# Mutational analysis of a minibinder against an Alkalihalobacillus phosphatase

The target was a phosphatase from Alkalihalobacillus.

Target sequence: MSKTHILFICTGNTCRSPLAEILLKEKAGSQFDVQSAGIYAFPGSPASAGTTEVLEKRNLKADEHLSQALTLDLVDWADVVLTMTESHRQQLISQYPEHEIKTYSLTSFVEEVGDISDPFGGPVEVYEQTAQQLEYLLHKLIKKLT

Starting minibinder: GEEGLSEEEKRRRKFYALIELAHSMLDEILDVKYKGNDPDGEKKREAIRRMLEVLAEALEAFEEGSLSEFDEYYAEEAREYKRFVRELMRR

All structures and binding effects described here came from computational prediction, not from laboratory experiments.

## The binder's first and third helices

Trial 1, L30M, was predicted to diminish binding greatly. Leu30, in the binder's first helix, had rested against the target's Gln91, but with methionine the binder could not be placed reliably. A flexible, unbranched chain may have suited this spot less well, though no contacts were available to support that inference.

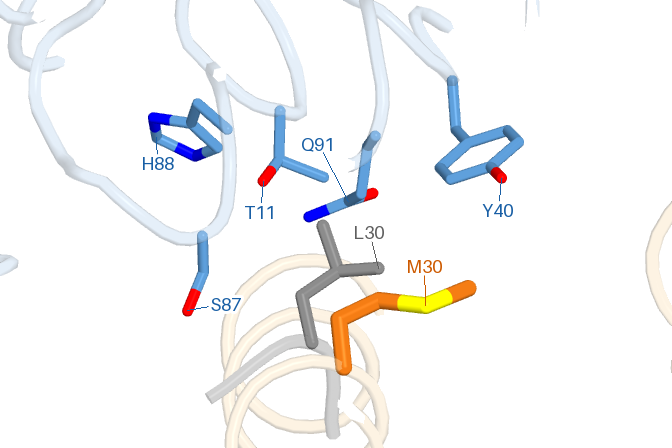
L30M beside target Thr11, Tyr40, His88 and Gln91, with the old side chain gray, the new one orange and target residues blue. These views use one predicted model apiece and draw its polar contacts as dashes; only those that persist from model to model count as bonds in the text.

In trial 2, K33E/Y81V was strongly disfavored by the calculation. The binder's Lys33 had hydrogen-bonded to target Gln91, while Tyr81, in helix 3, had bonded to the backbone of target Tyr40 and lain against Tyr40, Ala41 and Phe42. No dependable complex emerged, and either the charge reversal or the loss of the phenol ring could have been responsible.

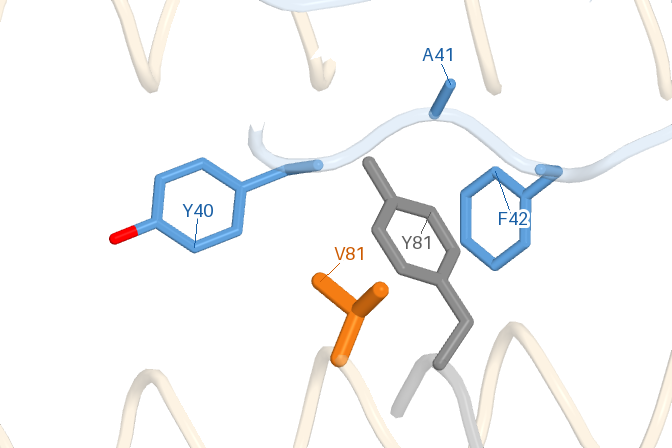
Y81V beside target Tyr40, Ala41 and Phe42.

Predicted affinity was lower for trial 3, F15M/Y16F/Y34F/E77Q. The binder's Met15, Phe16 and Gln77 all touched target Phe42. Phe34, however, lost both the tyrosine's hydrogen bond to target Gln91 and its packing against Ser87, Gln90 and Gln91. Nearby, binder Lys33 and Lys35 released target Gln91 and Asp115. This end of helix 1 appeared to have loosened, although no single mutation could be blamed.

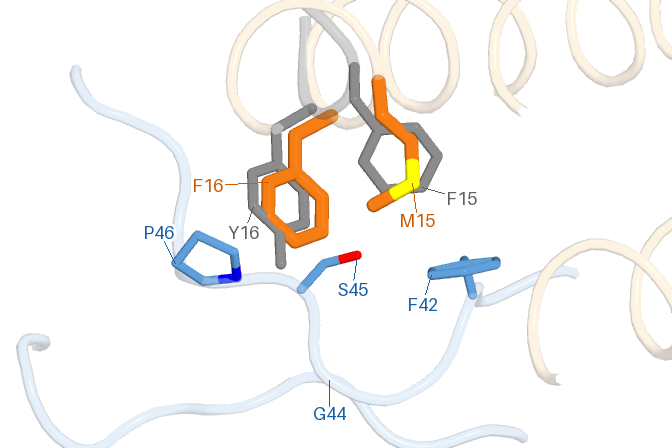
Y16F and F15M beside target Phe42, Ser45 and Pro46.

Trial 4, D27Q/K33N/Y81F/F84W, was predicted to be very harmful, and its binding geometry was left uncertain. The binder's Asp27 had formed a salt bridge with target Arg16 and hydrogen bonds to Thr11 and His88, despite the like charge of nearby Asp118. Neutral glutamine could not supply that salt bridge. The other mutations shortened Gln91's partner at position 33 and altered rings that had met target Tyr40, so several causes were plausible.

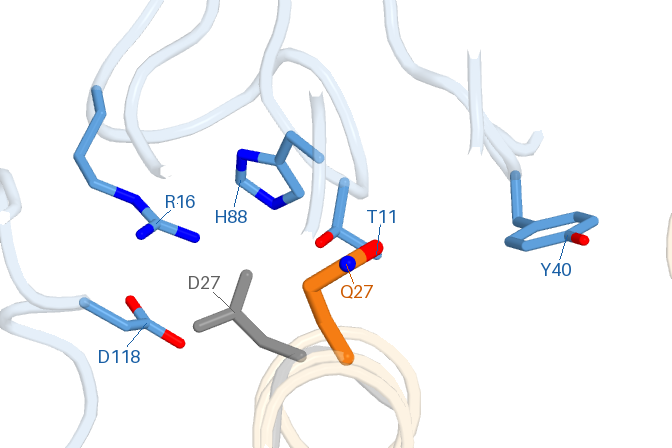
D27Q, laid onto the earlier design's pose, beside target Thr11, Arg16, His88 and Asp118.

## The target's Phe42 loop and the binder's periphery

A75K, in trial 5, was predicted to boost binding and became the running best. Neither alanine nor lysine at this helix 3 position held a stable contact with the target. Elsewhere, binder Ile19 and His23 settled against target Phe42, and His23 moved its hydrogen bond from the backbone of Tyr40 to that of Phe42, while a few other contacts lapsed. The benefit was presumably indirect.

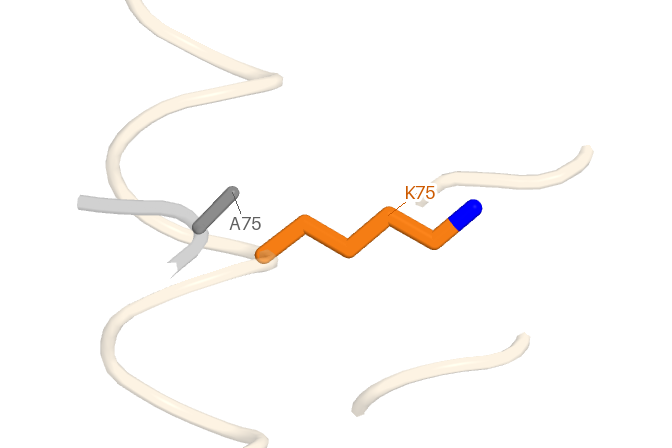
A75K, with the old binder laid onto the new pose and no target residue close enough to draw.

The calculation disfavored trial 6, A61K/Y74V. The binder's Tyr74 had leaned on target Phe42 and hydrogen-bonded to the backbone of Gly44, whereas valine made no lasting contact here. Position 61, in helix 2, stayed clear of the target. The lost contacts offered one explanation, but an effect of Lys61 on the binder's fold could not be excluded.

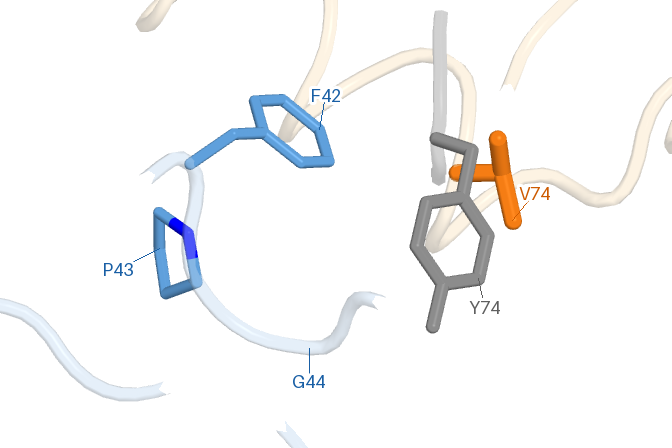
Y74V beside target Phe42, Pro43 and Gly44.

Trial 7, I19T/E77Q, gave a much lower predicted affinity. Both binder positions still touched target Phe42, and His23 regained its bond to the backbone of target Tyr40. The contacts did not explain so large a decline.

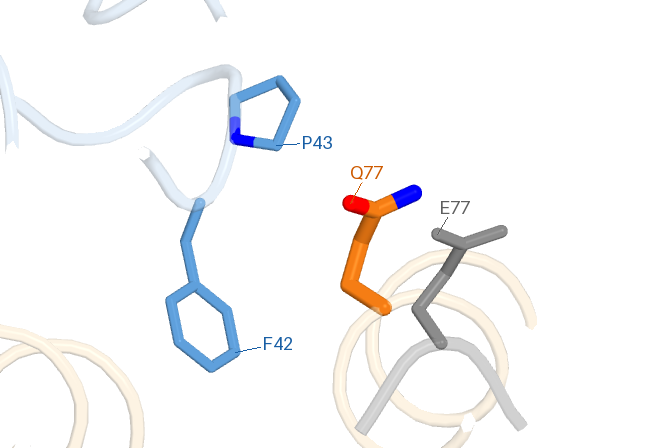
E77Q beside target Phe42 and Pro43, with the old binder laid onto the new pose.

R13E alone, in trial 8, was predicted to diminish binding sharply. This helix 1 position had no consistent target partner with either side chain, and the only contact change was again binder His23 bonding to the backbone of target Tyr40. The charge reversal may have disturbed long-range electrostatics or the binder's own salt bridges.

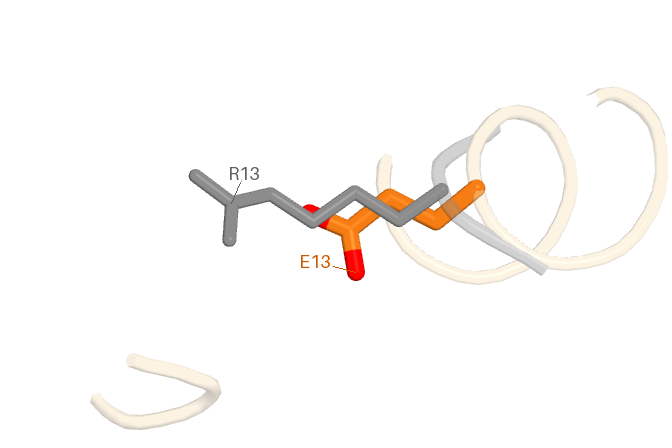
R13E, with no target residue close enough to draw.

Trial 9, G65L, was also predicted to be harmful, though less severely. The position lay in a binder loop, and no target contacts changed. Glycine allows backbone angles that leucine disfavors, so strain in the loop was a possible cause.

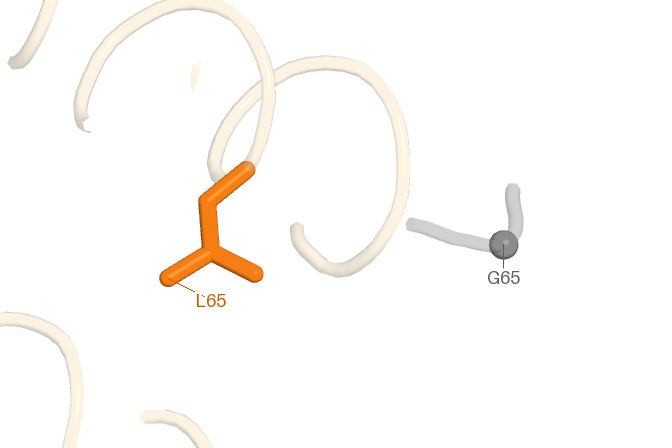
G65L, with the old binder laid onto the new pose and no target residue near enough to show.

For Y16S in trial 10, predicted affinity was far lower. The binder's Tyr16 had covered target Ser45 and Pro46, which serine failed to reach. Binder Phe15 and Ile19 also left target Phe42, and Glu20 left Ser48, while Tyr73 and Glu80 moved against Phe42. Aromatic rings stack well on proline, and this one probably anchored the early turns of helix 1.

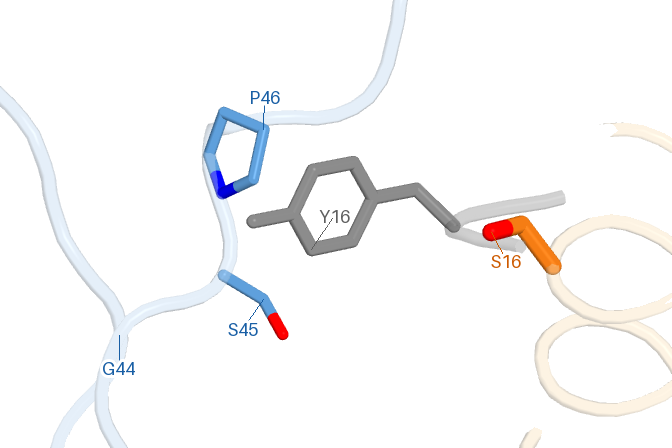
Y16S beside target Gly44, Ser45 and Pro46.

## Binder position 23 and helix 3

Trial 11, L18M/H23Q/Y34F/Y81F, was heavily disfavored by the calculation. The binder's Gln23 kept the contact with target Gly12 but gave up Ala41 and Phe42, bonding to the backbone of Tyr40 instead. Phe34 retained its packing without the hydrogen bond to target Gln91, Phe81 disengaged, and position 18 remained outside the interface. The missing tyrosine hydroxyls may have contributed, but their effect was not isolated.

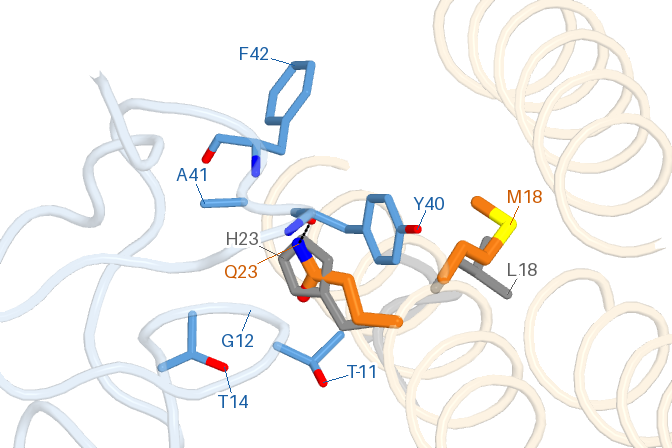
H23Q and L18M, with target Gly12, Tyr40, Ala41 and Phe42.

In trial 12, Y74V/V85I was predicted to be helpful, and both mutations joined Lys75 in the running best. The binder's Val74 lost the bond to the backbone of target Gly44, but this time stayed against Phe42. Neither valine nor isoleucine at position 85 engaged the target, so the larger residue may have improved packing within the binder. Set beside trial 6, this showed that Tyr74 was dispensable and that the outcome depended on the accompanying mutation.

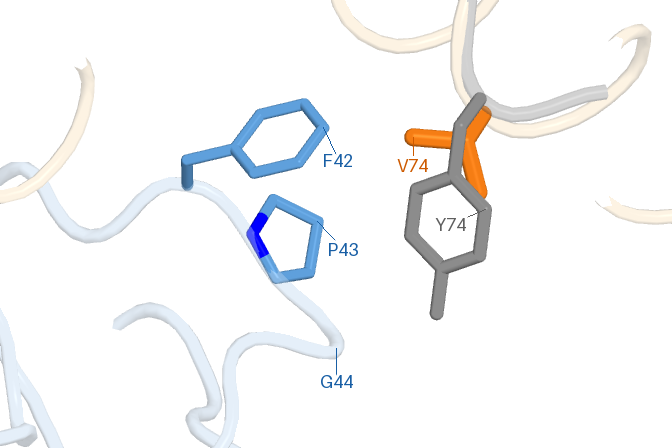
Y74V with target Phe42, Pro43 and Gly44.

Predicted affinity was higher for trial 13, F15Q/H23N/K44E/R83E, and all four mutations were carried forward. The binder's Gln15 let go of target Phe42, Asn23 kept only Gly12, and Glu44 and Glu83 made no steady target contacts. Helix 3 changed partners: Glu77 left target Phe42 and Tyr81 lost its bond to Tyr40, while Lys75 met Gly121, Ala78 met Phe120, and Arg79 bonded to the backbone of Gly121. Binder Leu21 meanwhile withdrew from Phe120. The new grip on this loop plausibly outweighed the losses, although no individual mutation could be credited.

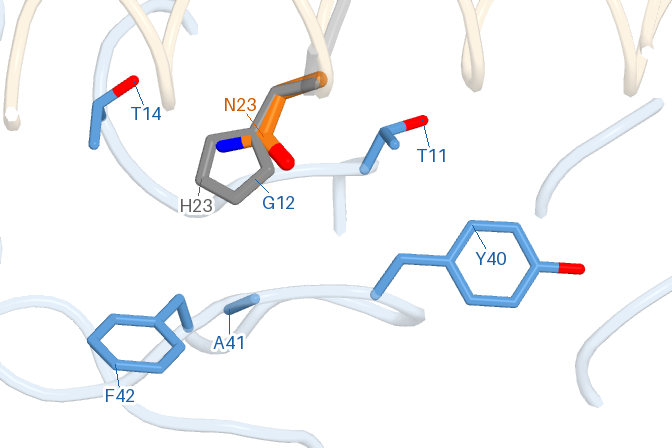
H23N beside target Gly12, Tyr40, Ala41 and Phe42.

## The middle of the binder's first helix

S24T, in trial 14, was predicted to be harmless but offered no gain, and it was not kept. Like serine, threonine hydrogen-bonded to target Asp118 and lay against Phe120, suggesting that either small hydroxyl residue would serve. Elsewhere, binder Lys82 lost its salt bridge with Asp118, and binder Asp31 approached the like charge of target Asp115.

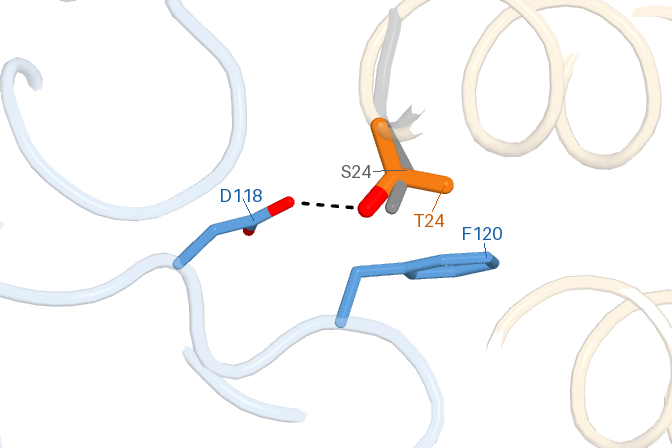
S24T beside target Asp118 and Phe120.

Trial 15, L30I/R49E, left predicted affinity essentially unchanged, and the running best stood. The binder's Leu30 had by then been touching target Tyr40 and Gln91. Isoleucine kept Tyr40 and exchanged Gln91 for Thr11, Ile39, Ser87 and His88, while position 49, in helix 2, stayed away from the target. Broader contact brought no net advantage in this pair.

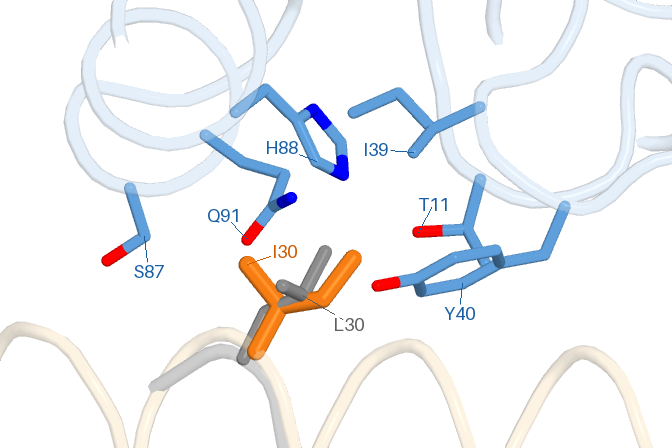
L30I among target Thr11, Ile39, Tyr40, Ser87, His88 and Gln91.

The calculation disfavored L30Y in trial 16. The ring reached target Thr11, Ile39 and His88 as well as Tyr40 and Gln91, but binder Leu26 lost its hold on Tyr40. Tyrosine may have crowded its neighbor. Together with the methionine and isoleucine variants, this suggested a site suited to a compact, branched aliphatic side chain.

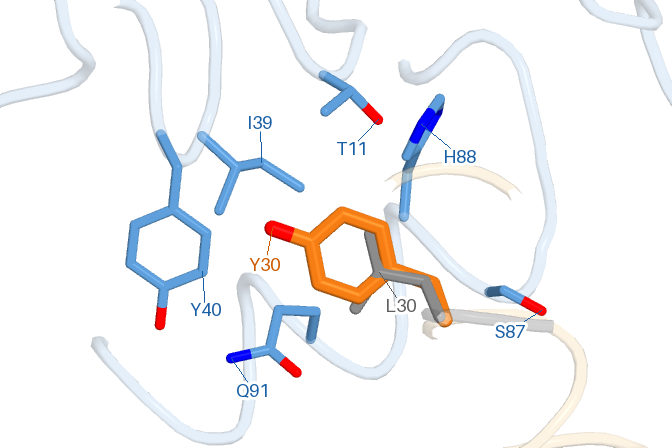
L30Y among target Thr11, Ile39, Tyr40, His88 and Gln91.

Trial 17, I19S/N23S, was predicted to be roughly neutral and was not adopted. The binder's Ser19 still met target Phe42, while Ser23 only grazed Thr11, Gly12, Tyr40 and Phe42. With helix 3 engaged at the Phe120 loop, the design apparently depended little on these two side chains.

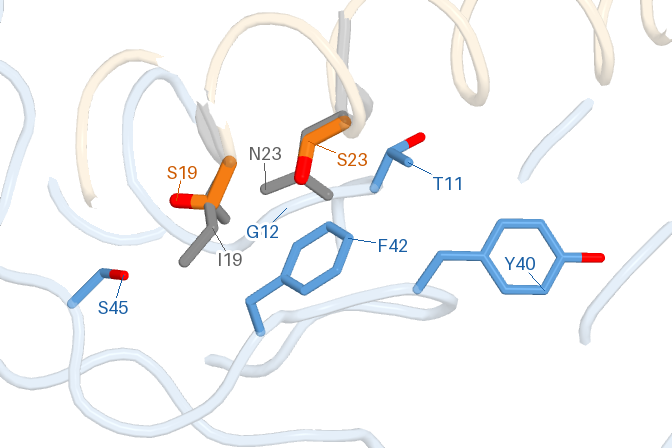
N23S and I19S beside target Thr11, Gly12, Tyr40 and Phe42.

## The resulting interface

The best design overall came from trial 13 and carried F15Q/H23N/K44E/Y74V/A75K/R83E/V85I. Its predicted affinity was far higher than that of the starting design, and its interface was modelled with confidence.

Final sequence: GEEGLSEEEKRRRKQYALIELANSMLDEILDVKYKGNDPDGEKEREAIRRMLEVLAEALEAFEEGSLSEFDEYVKEEAREYKEFIRELMRR

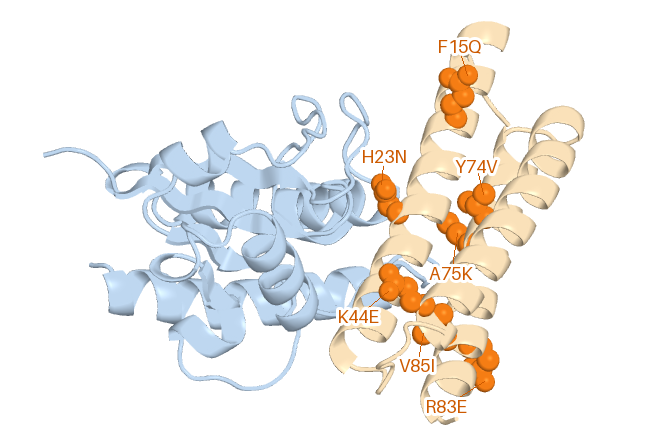
The final complex, with the target pale blue, the binder pale orange and side chains that differ from the start as orange spheres.

The predictions favored a binder whose first helix spanned the site, with an aromatic residue at position 16 over target Ser45 and Pro46, a small hydroxyl at 24 for Asp118, and leucine or isoleucine at 30 beside Tyr40. Binder positions 19 and 23 tolerated small polar residues in the final arrangement.

The favored designs also kept a polar network: binder Glu20 with target Thr14, Asp27 with Arg16, Thr11 and His88, Asp31 with Ser87, Lys33 and Tyr34 with Gln91, and Lys35 with Asp115. These residues were changed only in groups, if at all, so their individual importance remained uncertain. In helix 3, the best design placed Ala78 against target Phe120 and basic side chains at 75, 79 and 82 along the loop from Asp118 to Gly121.

The clearest changes to avoid, by these predictions, were serine at binder position 16, methionine or tyrosine at 30 and, away from the interface, glutamate at 13 and leucine in place of Gly65.